Editing a minibinder against ribosomal RNA large subunit methyltransferase H

The target, ribosomal RNA large subunit methyltransferase H from Rhodobacterales: MKISIIAVGRISNSFESDLVNRYFNRFNKINKLIGLSQLQIIEVDDKKYKTKQQQAKKILEIIKTETKIVIFDQKGKSISSENFTKYLINQRDSGVKKLVFIIGGAFGLCRSLYKESNEIFSLGKMIWPHFLVRVMVTEQIYRSASIILGNPYHKN

The starting binder: GSSEAEERAEFDPSVKETLNSIYNLAQEELRELKEDSESGFISEEEFKKKEKRLNKYLKIIAAARERVEEEIEEEEEEIERRRRS

Computed backbone of the complex, before any changes:
Amino acid sequence: MKISIIAVGRISNSFESDLVNRYFNRFNKINKLIGLSQLQIIEVDDKKYKTKQQQAKKILEIIKTETKIVIFDQKGKSISSENFTKYLINQRDSGVKKLVFIIGGAFGLCRSLYKESNEIFSLGKMIWPHFLVRVMVTEQIYRSASIILGNPYHKN
Amino acid sequence: GSSEAEERAEFDPSVKETLNSIYNLAQEELRELKEDSESGFISEEEFKKKEKRLNKYLKIIAAARERVEEEIEEEEEEIERRRRS
Repeated sequence: MKISIIAVGRISNSFESDLVNRYFNRFNKINKLIGLSQLQIIEVDDKKYKTKQQQAKKILEIIKTETKIVIFDQKGKSISSENFTKYLINQRDSGVKKLVFIIGGAFGLCRSLYKESNEIFSLGKMIWPHFLVRVMVTEQIYRSASIILGNPYHKN
Repeated sequence: GSSEAEERAEFDPSVKETLNSIYNLAQEELRELKEDSESGFISEEEFKKKEKRLNKYLKIIAAARERVEEEIEEEEEEIERRRRS
């Protein structure tokens, strides 16, 4: 199963990028052990696609048919790391080819994307500082890989 | 069922672990930056600029961790009050 993150906004050459890359690289050292393809991160430039509608159109052009779409948003269902791991296993084992996680920019996502989504998850009811959301989602993907392997990174 | 339990959204303890992991990595970045400065790999001016930015992020991450702990404590106190009634 191929896993991708599509995120609105560029963070290249930033401290946020450095943190994301640490979890990204950790995941991509172990992805084959858990039957997953390498994680891919795709940025939608909000300086080029200035409205939520333009961003949504671009995201849907990137997302081909037969793709499971998950949005991370504060309005979604709060999900534990254990249940997120179970979700990943279930999608992999049911034959899902492509799974995409969408993260909005500072102004959120166009409502049309929620209608196209299969799941909407949250990292809790808090409004997170924008720079943390991408780091947290990438960490959750790595944490789930650690749970699957039984690595000591996740101790619950 | 499970759908009603999901409507009572609570802070997941793993969010605390996630923020702890991110905080620890950010501190590791700061230690590496100090080592680069002490060995002369970066200038003092470059170090001070990067250190100021990194400390700003560390404060934001620490505040998020503290708020998550407060929310967990409040939920635990509410659950205990319901058990006593």

Every structure and binding effect described here is a computed prediction, and nothing has been measured.

Round 1. Verdict on E6D/E17P? Prediction: Neutral. In helix 2, E17 forms a salt bridge with target R143, whereas P17 makes a backbone hydrogen bond to it, suggesting that the charge pair is dispensable. Position 6, in helix 1, has no lasting target contact either way. The starting binder remains the baseline, the best design so far.

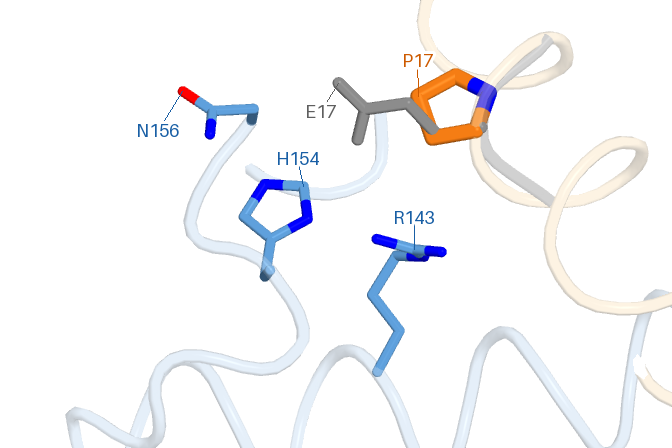
E17P beside target R143, H154 and N156, with the old side chain gray, the new one orange and target residues blue. The close-ups each come from a single predicted structure, whose polar contacts are dashed; the text goes by what most predictions agree on, which may be fewer bonds.

Round 2. Can I order E17D/L54A without worrying about losing binding? Prediction: Yes, binding should improve. D17 also trades the salt bridge for a backbone hydrogen bond to target R143. In helix 3, A54 touches target F15 as leucine did, while binder L25 and A26 gain contact with target L19. The smaller side chain may let the helices settle differently around F15, though some packing is lost elsewhere and neither edit is tested alone. Both enter the baseline.

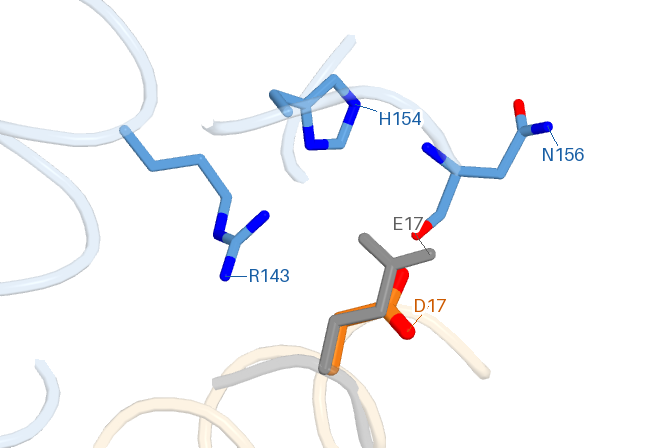
E17D beside target R143, H154 and N156.

Round 3. What happens to binding in the E7L/E32D variant? Prediction: It likely stays put. In helix 2, the shorter D32 still forms the salt bridge that E32 makes with target R22. E7, in helix 1, only grazes target K125, and leucine finds no lasting partner. The baseline stands.

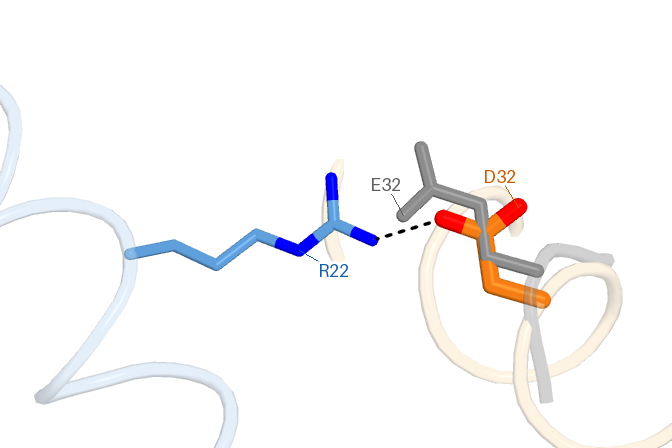
E32D beside target R22.

Round 4. Verdict on E7D/E32R? Prediction: Neutral. Reversing the charge at position 32 removes its salt bridge with target R22, and D7 loses the faint touch on target K125. The bridge appears expendable, perhaps because binder E28 and E29 also lie near R22. Neither edit is kept.

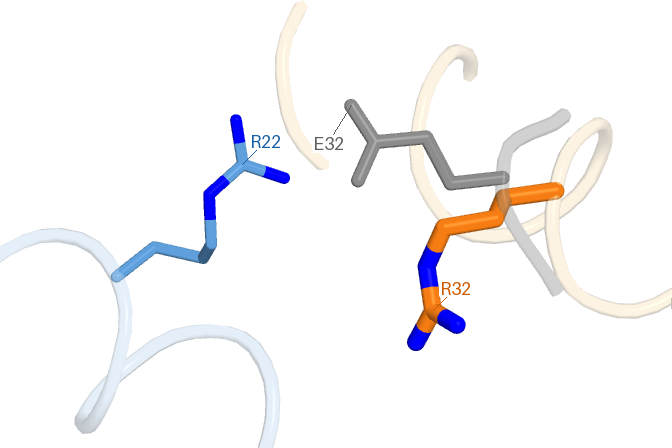
E32R beside target R22.

Round 5. Can I order V15A/Y57R without worrying about losing binding? Prediction: No, binding likely drops sharply. V15, in helix 2, rests against target W128, which alanine hardly reaches. In helix 3, Y57 packs against and hydrogen bonds to target E16; R57 forms a salt bridge there and also touches target F131. Weaker packing on the tryptophan, a charge placed among nonpolar residues, or both could outweigh the new bridge. The baseline is unchanged.

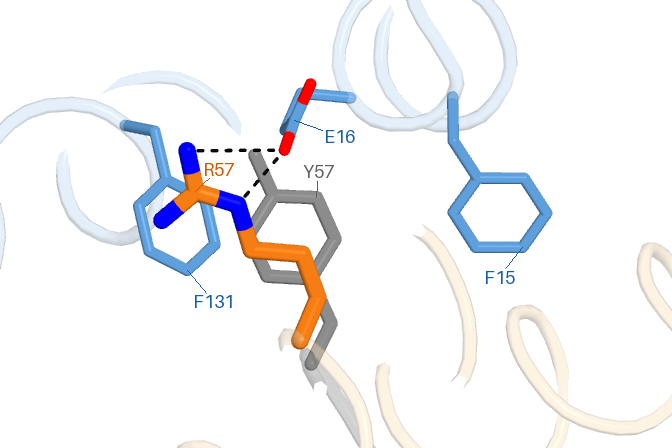
Y57R beside target F15, E16 and F131.

Round 6. What happens to binding in the E10A/D12S variant? Prediction: It likely stays about the same. Both edits lie in the loop before helix 2. Position 10 shifts from brushing target S78 to brushing target S80, and S12 loses the contact D12 makes with S80. New packing of binder F11 against target I79 and L123 may compensate. The edits are set aside.

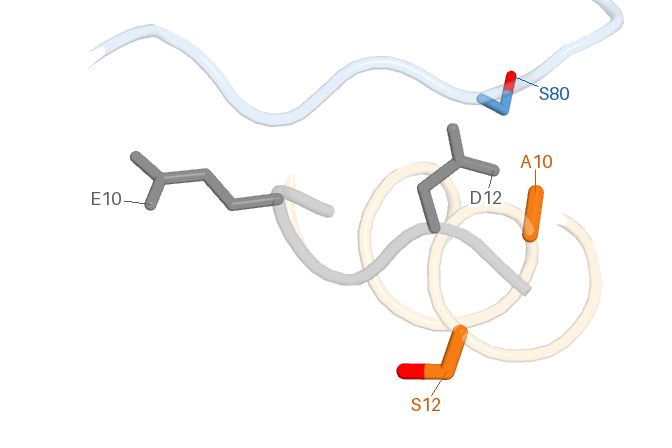
E10A/D12S near target S80, with the old binder laid onto the new pose.

Round 7. Verdict on I22P/A54L? Prediction: Strongly detrimental. In the baseline, I22 sits in the middle of helix 2, against target Y23, V135 and M136, with a backbone hydrogen bond to Y23, while A54 touches target F15. The variant has no reliably modelled binding position, so its contacts cannot be read. Proline lacks the backbone NH that a helix needs and could distort this central segment, but the return of leucine at 54 may contribute too. Both edits are dropped.

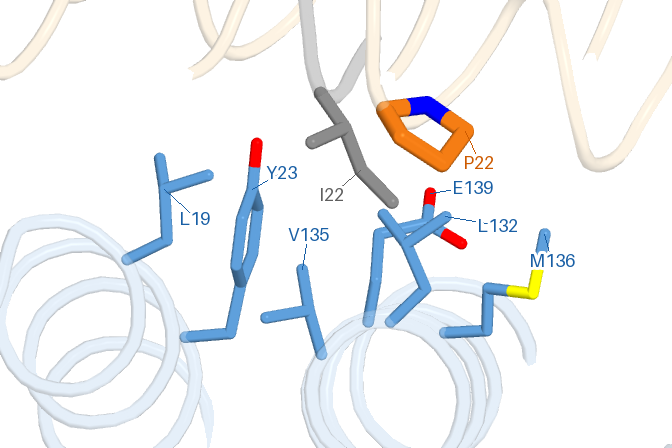
I22P beside target L19, Y23, L132, V135, M136 and E139.

Round 8. Can I order R53Q/Y57F without worrying about losing binding? Prediction: Yes, binding should improve. In helix 3, R53 lies against target F15 and forms a salt bridge with target E16, whereas Q53 hydrogen bonds to the F15 backbone. F57 gives up tyrosine's hydrogen bond to E16 and nestles among target F15, E16, L19, F131 and L132. This mostly hydrophobic patch plausibly prefers a plain aromatic ring to tyrosine's hydroxyl or arginine's charge, although the edits cannot be credited separately. Both join the baseline.

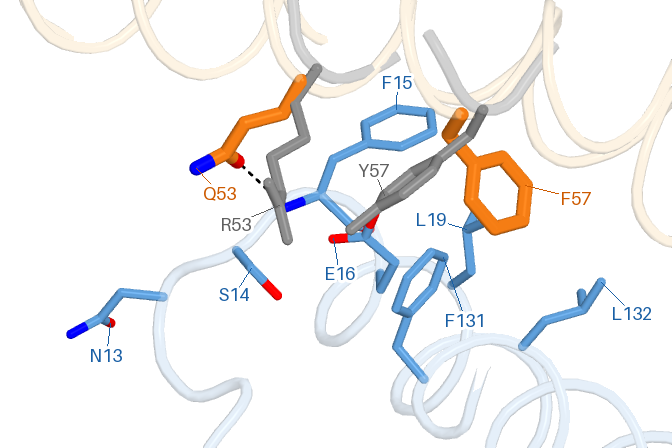
R53Q/Y57F beside target N13, S14, F15, E16, L19, F131 and L132.

Round 9. What happens to binding in the R8N/F11T variant? Prediction: It likely changes little. Neither position 8 in helix 1 nor position 11 in the loop holds a lasting target contact, before or after, which probably explains the tolerance. The baseline carries on.

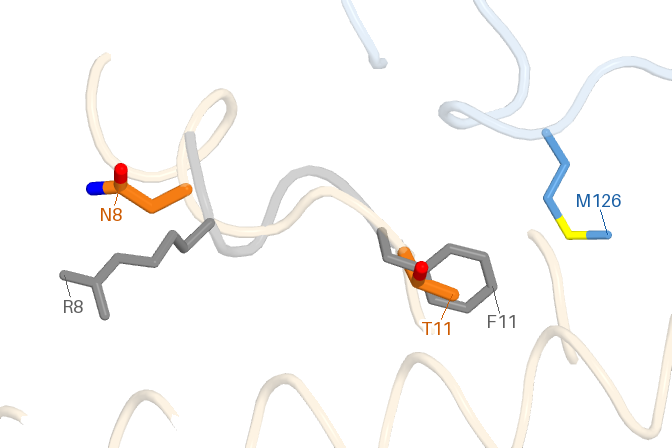
R8N/F11T with target M126.

Round 10. Verdict on F11T/S21A? Prediction: Neutral. S21, in helix 2, hydrogen bonds to target Y23 and Y153, while alanine only skims them, and position 11 again makes no lasting contact. These bonds may add little because the groups involved can bond to water instead. Neither edit is adopted.

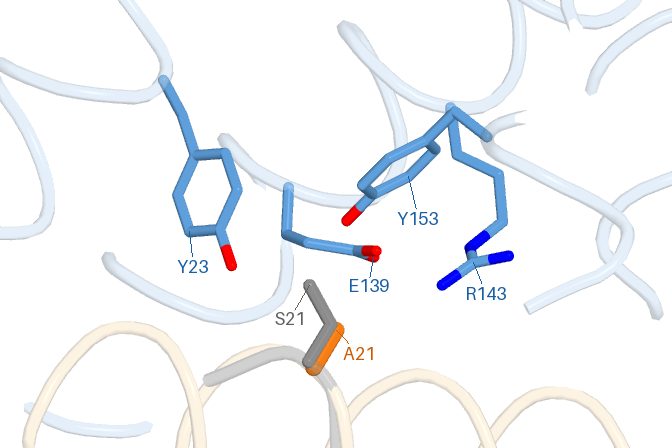
S21A beside target Y23, E139, R143 and Y153.

Round 11. Can I order A26S/E71Q without worrying about losing binding? Prediction: Yes, binding should hold steady. A26, in helix 2, touches target F15 and L19, and serine keeps only F15, apparently being small enough to fit despite its hydroxyl. Position 71, in helix 3, just grazes target M126 with or without its charge. The baseline stays.

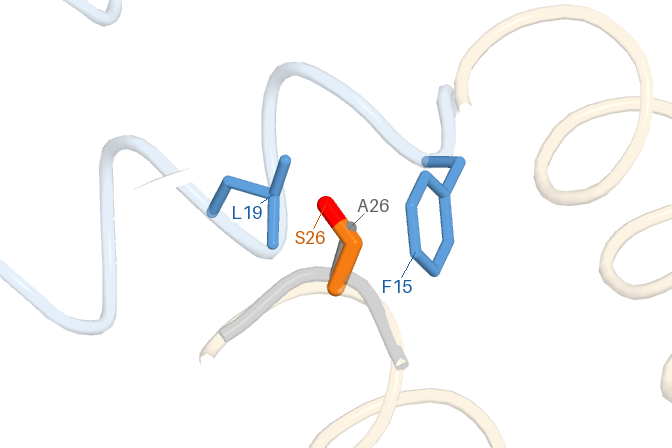
A26S beside target F15 and L19.

Round 12. What happens to binding in the F11T/E71Q variant? Prediction: It likely stays put. Q71 now rests against target M126, which E71 only grazes, and binder V68 joins it there. T11, like F11, has no lasting partner. Extra contact at this edge seems to count for little, and the edits are not kept.

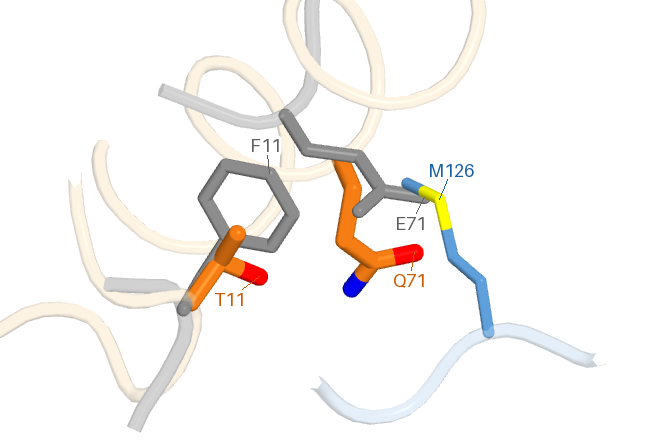
F11T/E71Q with target M126.

Round 13. Verdict on A26S/L33F? Prediction: Neutral. S26 again keeps target F15 and loses target L19. Farther along helix 2, F33 lies against F15 just as L33 does, so the larger ring reaches no new partner. The baseline is retained.

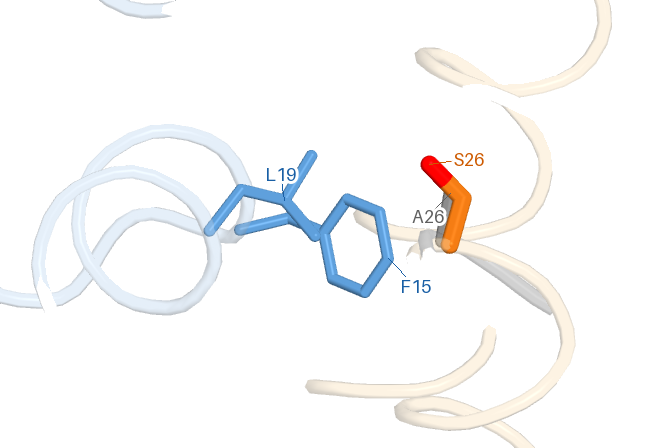
A26S beside target F15 and L19.

Round 14. Can I order V15I/A54L without worrying about losing binding? Prediction: No, binding likely drops. I15 keeps valine's contact with target W128 and also reaches target L123 and M136. L54 touches target F15 as alanine does, but binder L33 loses F15 and binder A26 loses target L19. Crowding by leucine at 54 would fit rounds 2 and 7, though isoleucine could also be too bulky for its site. Both edits are discarded.

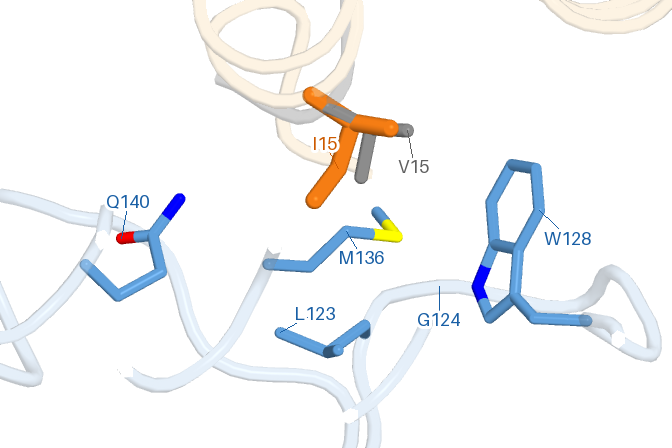
V15I beside target L123, G124, W128, M136 and Q140.

Round 15. What happens to binding in the D17S/R67K variant? Prediction: It likely holds level. D17 only brushes target R143 in the baseline, while S17 makes a backbone hydrogen bond to it, again suggesting that this position needs no negative charge. In helix 3, K67 lies against target M126 as arginine does. The baseline stands.

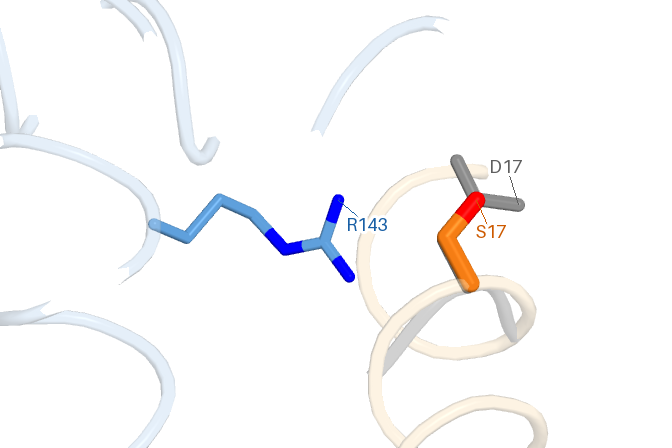
D17S beside target R143.

The best design overall comes from round 8. It carries E17D/R53Q/L54A/Y57F, has a confidently modelled interface and is predicted to bind better than the starting binder.

Its sequence: GSSEAEERAEFDPSVKDTLNSIYNLAQEELRELKEDSESGFISEEEFKKKEKQANKFLKIIAAARERVEEEIEEEEEEIERRRRS

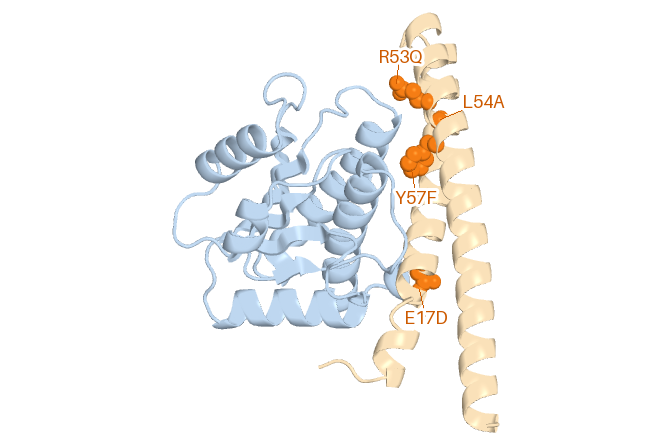
The whole final complex, with the target pale blue, the binder pale orange and the side chains that differ from the start as orange spheres.

What does this target want from a binder? The predictions favor hydrophobic packing from helices 2 and 3. On helix 2, binder V15 and L19 cover target W128, and I22 sits against target Y23, V135 and M136. Around target F15, the favored binder residues are a small alanine at 54, a nonpolar phenylalanine at 57 that also reaches target L19, F131 and L132, and an uncharged glutamine at 53. Binder T18 hydrogen bonds to target E139 and Q140, binder L25 lies against target L19, R22 and Y23, and binder E28 and E29 pair with R22. Like binder L19, these positions are never edited, so their importance rests on modelled contacts alone.

The predictions tolerate changes in helix 1 and the following loop, and the substitutions tried at binder positions 17, 21, 26, 32, 33, 67 and 71, even where a salt bridge or hydrogen bond is lost. They argue against proline at 22, arginine at 57, leucine at 54, and either alanine or isoleucine in place of valine at 15, with the caution that each of these is tested only alongside another edit.